# Designing a small binder for a TIGR02266 family protein

A tryptophan lies on a β-strand of the target, a TIGR02266 family protein from Myxococcia, offering its broad ring to an 85-residue minibinder. All structures and outcomes here are computer predictions, not measurements.

Target sequence: MTENPRDRRRHRRVPFDRPCWCEGDRLTLYVHFANAAEGGAFLRTAITLDVGQRARLAWYSPEIGDEVVAEVEVVWRAESPAAGRPRGMGLRFLSFEKNGDRFLDVLRRVEPTLEDPS

Starting binder: NKSKDDYLQIVVIYDPDSEDKAIKYLGVYIGDKPVTSKNVKEISKEEIKEIIKIFKRYIKENPNLSKIEKEKMKKIIKKLEKYLQ

The binder's first strand pairs with the target strand running through T28 and Y30, while its second helix lies across that tryptophan, the target's W21. Each variant is made from the best design so far and compared with it.

## I68R

Binder I68, in the second helix, rests against target E67. Would arginine suit this acidic neighbor better?

Predicted binding is about the same. R68 forms a salt bridge with E67, perhaps worth little once both charges give up some water.

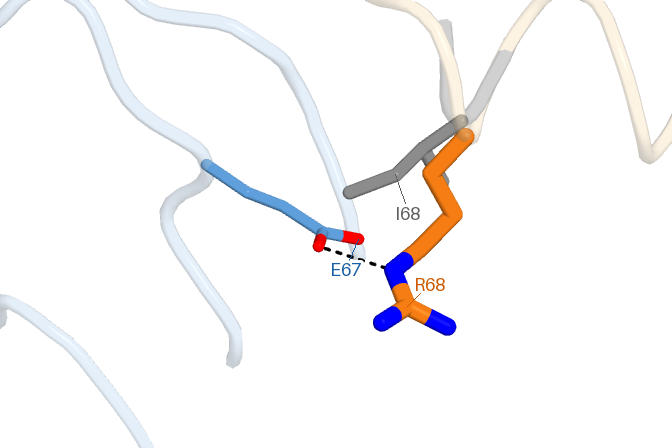
I68R beside target E67, with the old side chain gray, the new one orange and target residues blue. Each close-up shows one of several predicted models, with close polar atoms joined by dashes; the description keeps to bonds found in a majority of the models.

## L8Y

Binder L8, in the first strand, only grazes target Y30. What does a tyrosine do here?

It weakens predicted binding. Y8 is just as loosely in touch with Y30, so the contacts leave the loss unexplained.

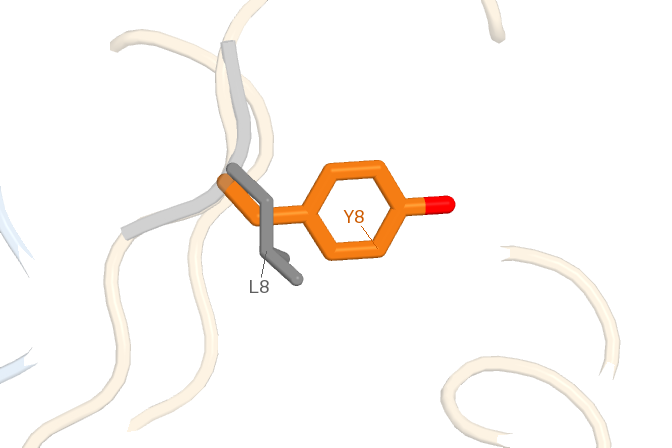
L8Y, with no target residue near enough to draw.

## Q9F + I68A + K72E + I76V

Binder Q9 meets target V31, and I68 meets E67. K72 and I76 lean on target W21, with K72 also paired with E23 and near the like-charged R56. How do these substitutions fare together?

Predicted binding is far weaker, with no reliable placement of the binder. Smaller helix side chains and a reversed charge could both hurt, but no single substitution can be blamed.

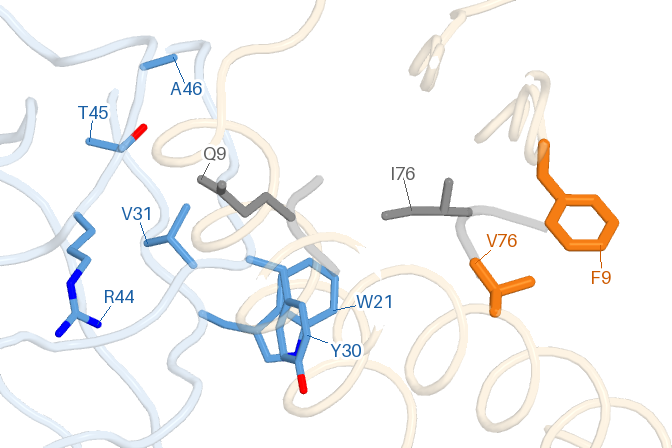
Q9F and I76V overlaid on the earlier pose, near target W21, Y30, V31 and R44.

## D32E

Binder D32 sits in a loop without lasting target contact. Does a longer acid matter?

Predicted binding hardly moves. E32 keeps the charge and likewise finds no regular partner.

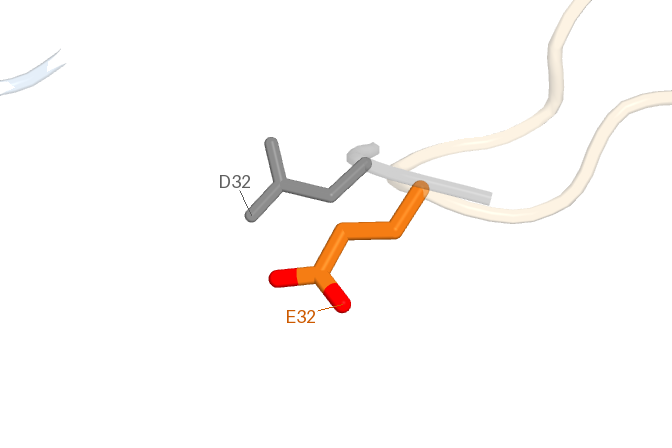
D32E, with no target residue within drawing range.

## Q9L + I13Y + Y14E + I68F

Along the binder's first strand, Q9 touches target V31, I13 brushes R26 and L27, and Y14 makes a backbone hydrogen bond with R26. Helical I68 contacts E67. What follows from changing them all?

The variant has much weaker predicted binding and no trustworthy pose. Strand pairing may be disturbed, though the effects cannot be separated.

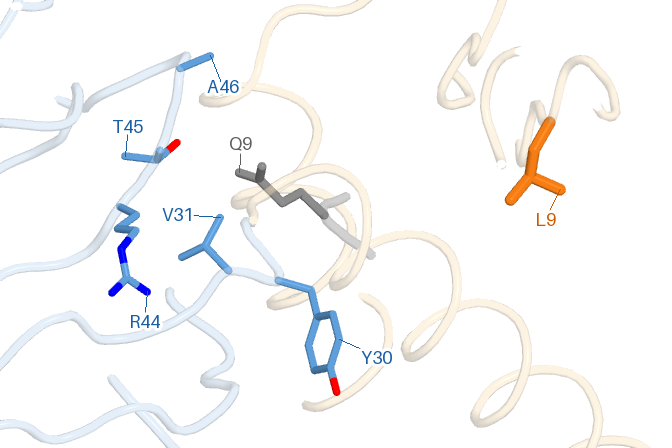
Q9L superimposed on the earlier pose, near target Y30, V31 and R44.

## P16G

Binder P16, in the loop after the first strand, lies against target R26. What happens when rigid proline becomes flexible glycine?

Predicted binding stays level. G16 scarcely reaches R26, and binder E19 comes near the similarly charged target E23. The proline's contact seems dispensable.

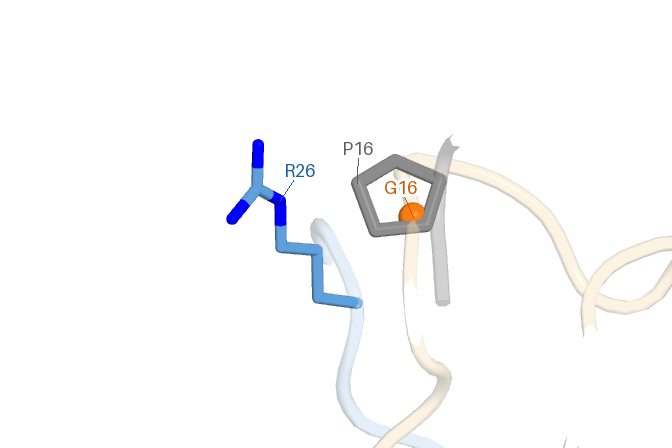
P16G next to target R26.

## Y29F

Binder Y29, in the second strand, skims target I47. Does removing its hydroxyl make a difference?

No real change in binding is predicted. F29 has no persistent target contact, while binder Y7 now touches and hydrogen-bonds to target D17. Neither shift appears to count for much.

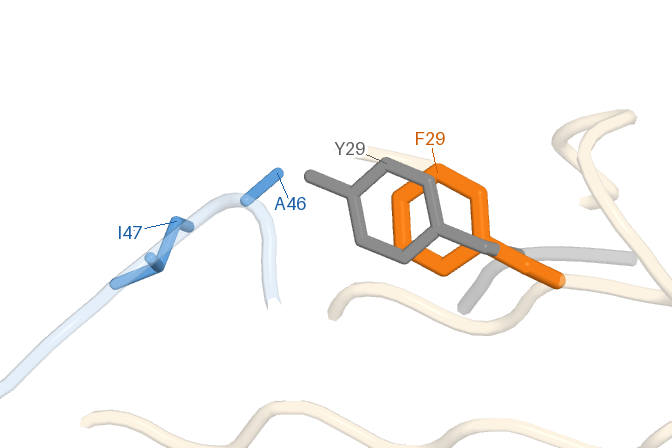
Y29F near target A46 and I47.

## E69M

Binder E69, in the second helix, sits against target W21. How does a nonpolar methionine compare?

Predicted binding comes out weaker. M69 touches target P19 and Y30 as well as W21, so lost contacts are not the explanation. Touching more residues need not mean fitting better.

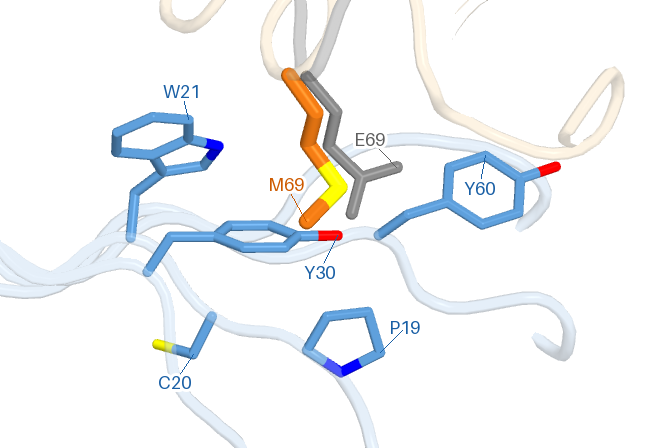
E69M among target P19, W21 and Y30.

## I10S

Binder I10 hydrogen-bonds to the backbone of target Y30 and also presses against that residue. What does a small, polar serine do?

Predicted binding falls sharply. S10 keeps the backbone bond but loses the packing, suggesting that strand pairing needs nonpolar bulk against the tyrosine. Isoleucine's preference for strands may also matter.

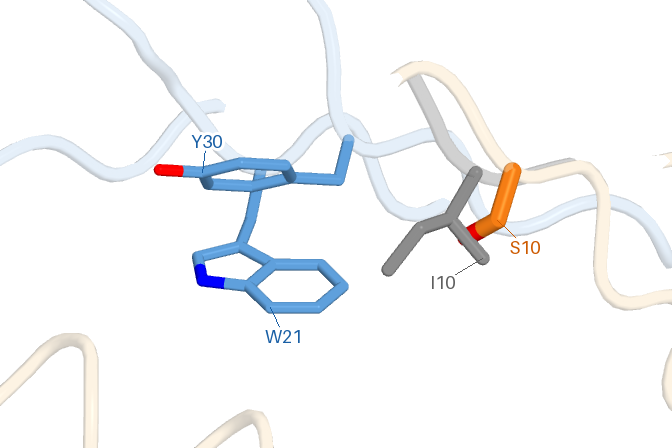
I10S beside target W21 and Y30.

## E69L

Binder E69 is still the residue facing target W21. What about the shorter, branched leucine?

This variant is much weaker in predicted binding. L69 still meets W21, so the contacts give no clear cause. Leucine may adapt to the space less easily than unbranched glutamate or methionine.

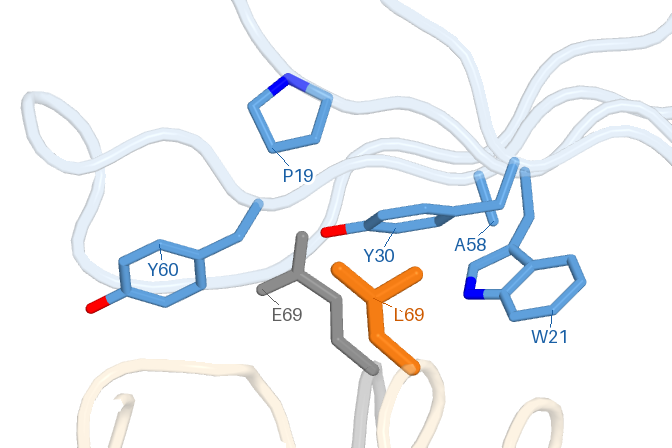
E69L near target P19, W21, Y30 and Y60.

## L8F + I10F + L65E + M73A

These binder residues surround target Y30. L8 and the loop residue L65 touch it lightly, I10 lies against it and pairs with its backbone, and helical M73 contacts both it and W21. What comes of rebuilding this cluster?

Predicted binding drops steeply, and the binder finds no dependable position. The nonpolar cover over Y30 is probably disrupted, with each substitution's share unknown.

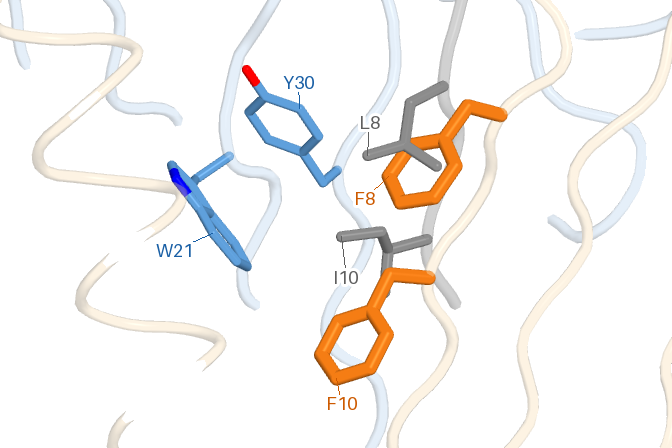
I10F and L8F with target W21 and Y30.

## S66W

Binder S66, in the loop before the second helix, touches target Y60. How does a large aromatic ring fare?

Predicted binding is essentially unchanged. W66 also rests on Y60, and its extra surface seems to add nothing.

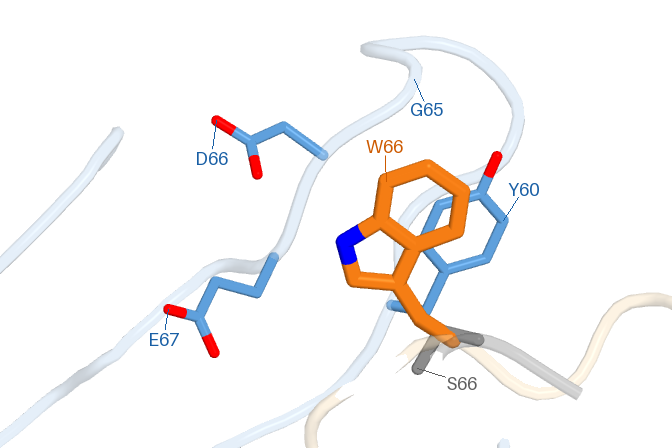
S66W near target Y60, D66 and E67.

## S66N

Binder S66 remains beside target Y60. And if it becomes asparagine?

The variant matches the best design so far in predicted binding. N66 keeps the Y60 contact. Since serine, tryptophan and asparagine all serve, this position probably has room to spare.

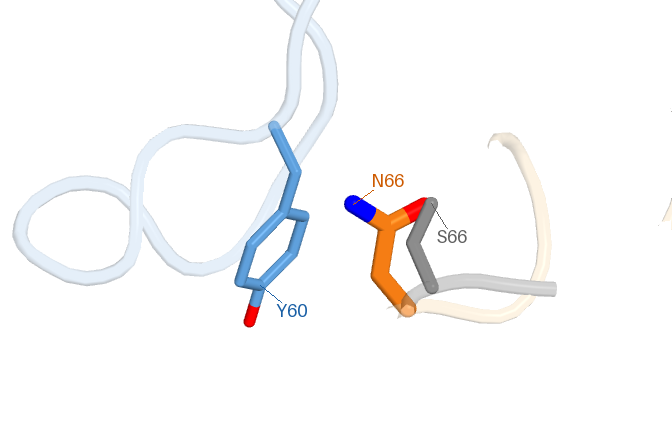
S66N beside target Y60.

## Y14H

Binder Y14 holds target R26 through a backbone hydrogen bond. What does histidine's smaller ring change?

Predicted binding is stronger, and this variant replaces the starting design as the best so far. H14 keeps the backbone bond, settles against R26 and hydrogen-bonds to target T28. Its compact ring, whose nitrogens can donate or accept hydrogen bonds, probably suits this polar stretch. Binder Y7 also bonds to target D17, but that bond appeared with Y29F without evident benefit.

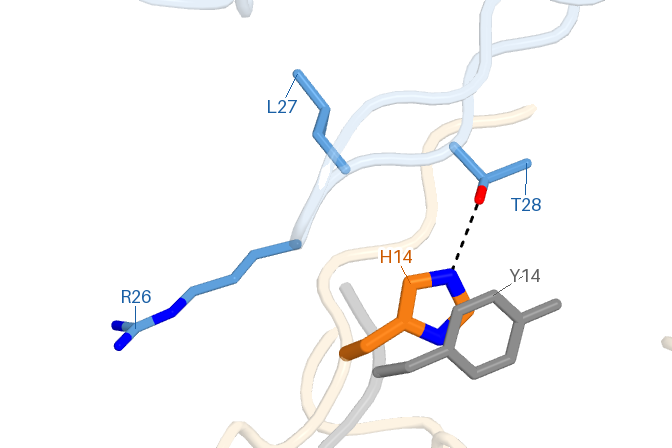
Y14H alongside target R26, L27 and T28.

## M73A

Binder M73 spans target W21 and Y30. What happens when alanine replaces it, this time as a lone substitution?

Predicted binding is far weaker. Binder A73 is left with only a faint touch on W21 and none on Y30. Methionine's long, flexible side chain probably fills space between the rings that a methyl group cannot.

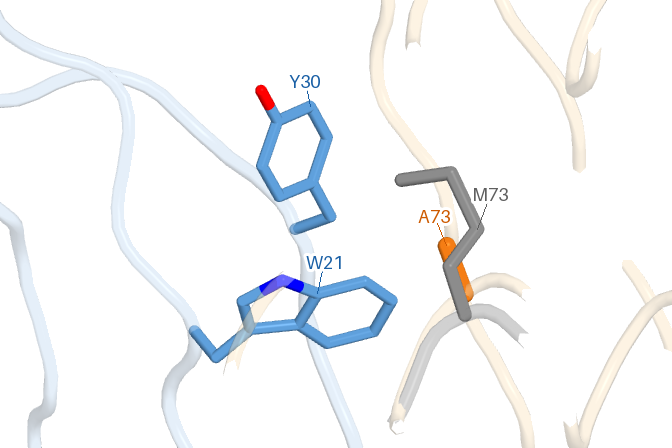
M73A by target W21 and Y30.

## V12G + S66A + E69K + I76V

Binder V12 pairs with the backbone of target T28, S66 touches Y60, and E69 and I76 contact W21. How does this combination perform?

A large loss of binding is predicted, and no convincing pose emerges. Glycine may loosen the strand, or the helix substitutions may spoil the fit at W21, but the variant cannot distinguish these causes.

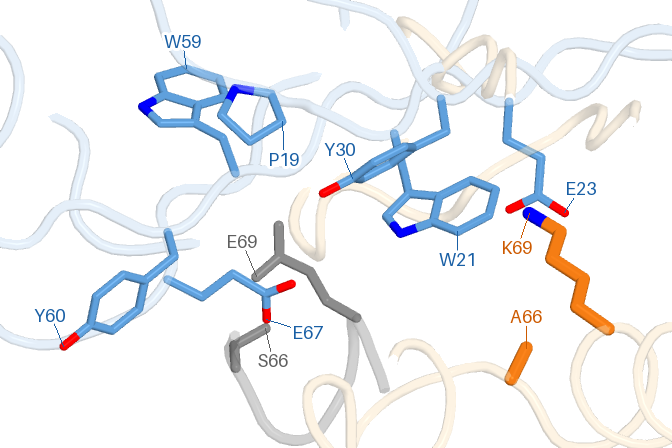
E69K and S66A placed on the earlier pose, near target W21, Y30, Y60 and E67.

## Y7Q + V35I + N62E + K72G

Binder Y7, just before the first strand, touches target H32 and D17, hydrogen-bonding to the latter. V35 and N62 have no lasting target contacts. K72 lies on target W21, near the positive R56. What is the net effect?

Predicted binding strengthens, making this the best design so far, with all these substitutions joining H14. Q7 keeps only the H32 contact, I35 and E62 stay clear of the target, and G72 hardly reaches W21. Binder L8 now sits against target Y30, and I68 gains W21 and A58. Removing the lysine might ease repulsion from R56 and let the helix settle, but the credit belongs to the group.

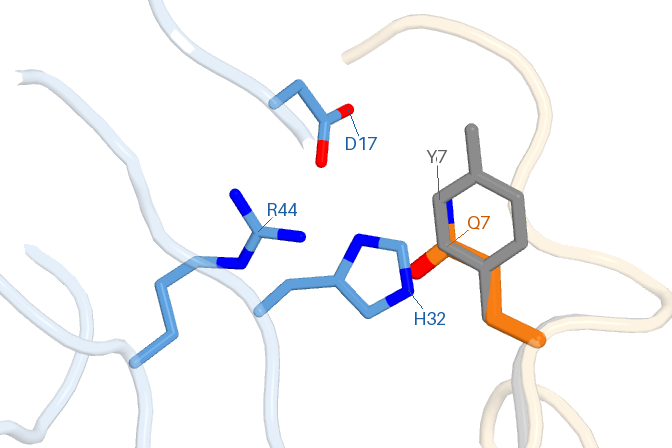
Y7Q near target D17, H32 and R44.

## E69M in the new background

Binder E69 now contacts both target W21 and Y30. What does methionine do in these surroundings?

This time predicted binding holds about steady, and E69 stays. M69 meets target C20, W21 and W59. Binder Q7 gains a hydrogen bond to target H32 and Q9 touches V31, but K4 nears the positive R44, Y58 loses Y30, and N64 loses Y60. These shifts may cancel out, and the contrast with the earlier E69M suggests that context matters.

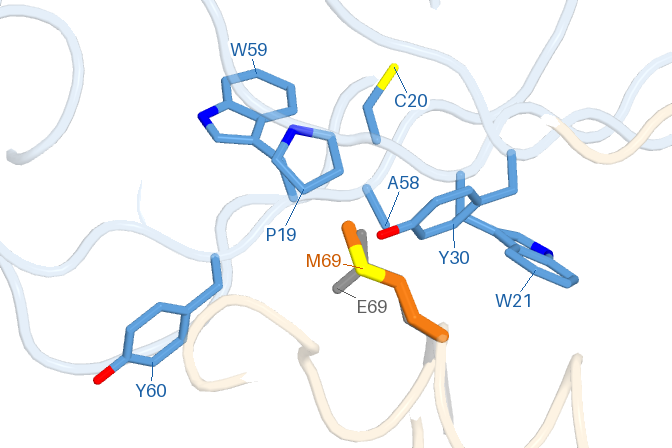
E69M among target C20, W21, Y30 and W59.

## I68L

Binder I68 now touches target W21, A58, E67 and V69, with a backbone hydrogen bond to E67. Does moving its branch point matter?

Predicted binding is much as before, so I68 stays. L68 trades W21 for R56 and keeps the rest, suggesting that either shape fits.

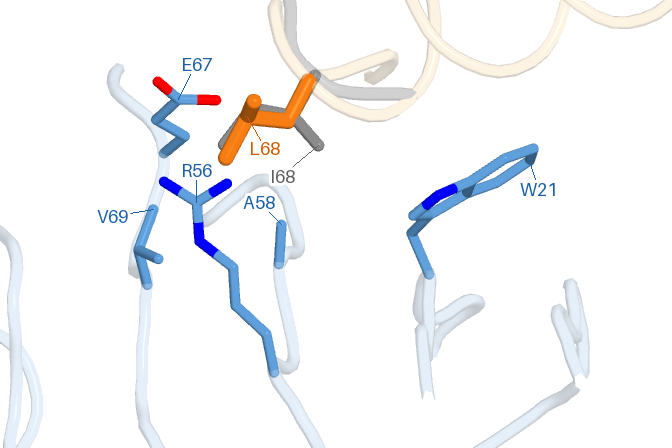
I68L near target W21, R56, A58, E67 and V69.

## What the target wants

The best design overall carries Y7Q + Y14H + V35I + N62E + K72G. Its modelled interface is confident, and its predicted binding is far stronger than that of the starting design.

Final binder: NKSKDDQLQIVVIHDPDSEDKAIKYLGVYIGDKPITSKNVKEISKEEIKEIIKIFKRYIKEEPNLSKIEKEGMKKIIKKLEKYLQ

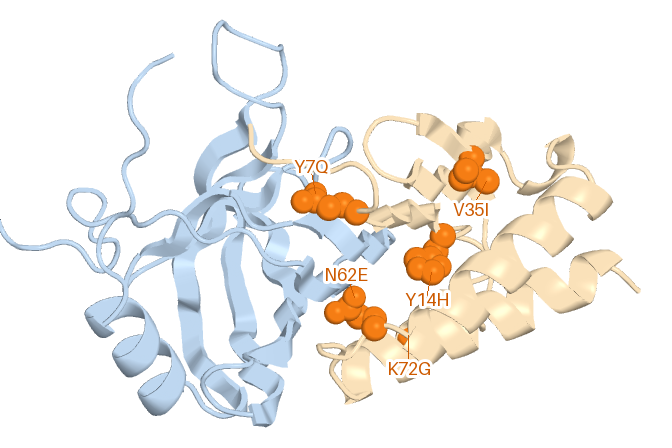
The final complex, with the target pale blue, the binder pale orange and the changed side chains as orange spheres.

The predictions favor a binder strand whose positions 10, 12 and 14 pair with the backbone of target Y30, T28 and R26. Histidine is preferred to tyrosine at binder position 14, where it adds a hydrogen bond to T28. Binder V11 covers target L29 and I47, though it was never varied.

They also favor nonpolar bulk against the target's aromatic pair, with binder I10 on Y30 and M73 across W21 and Y30. Binder L8, Y58, L65 and E69 complete the cover over Y30, and I68 and E69 flank W21. Glutamate at binder position 69 matches or beats methionine and clearly beats leucine.

Binder positions 16, 29, 32, 66 and 68 tolerate the single substitutions tried, without predicted gain. The predictions argue against cutting I10 or M73 down to small residues, placing tyrosine at position 8, or assuming that a more hydrophobic residue will always suit the target's tryptophan.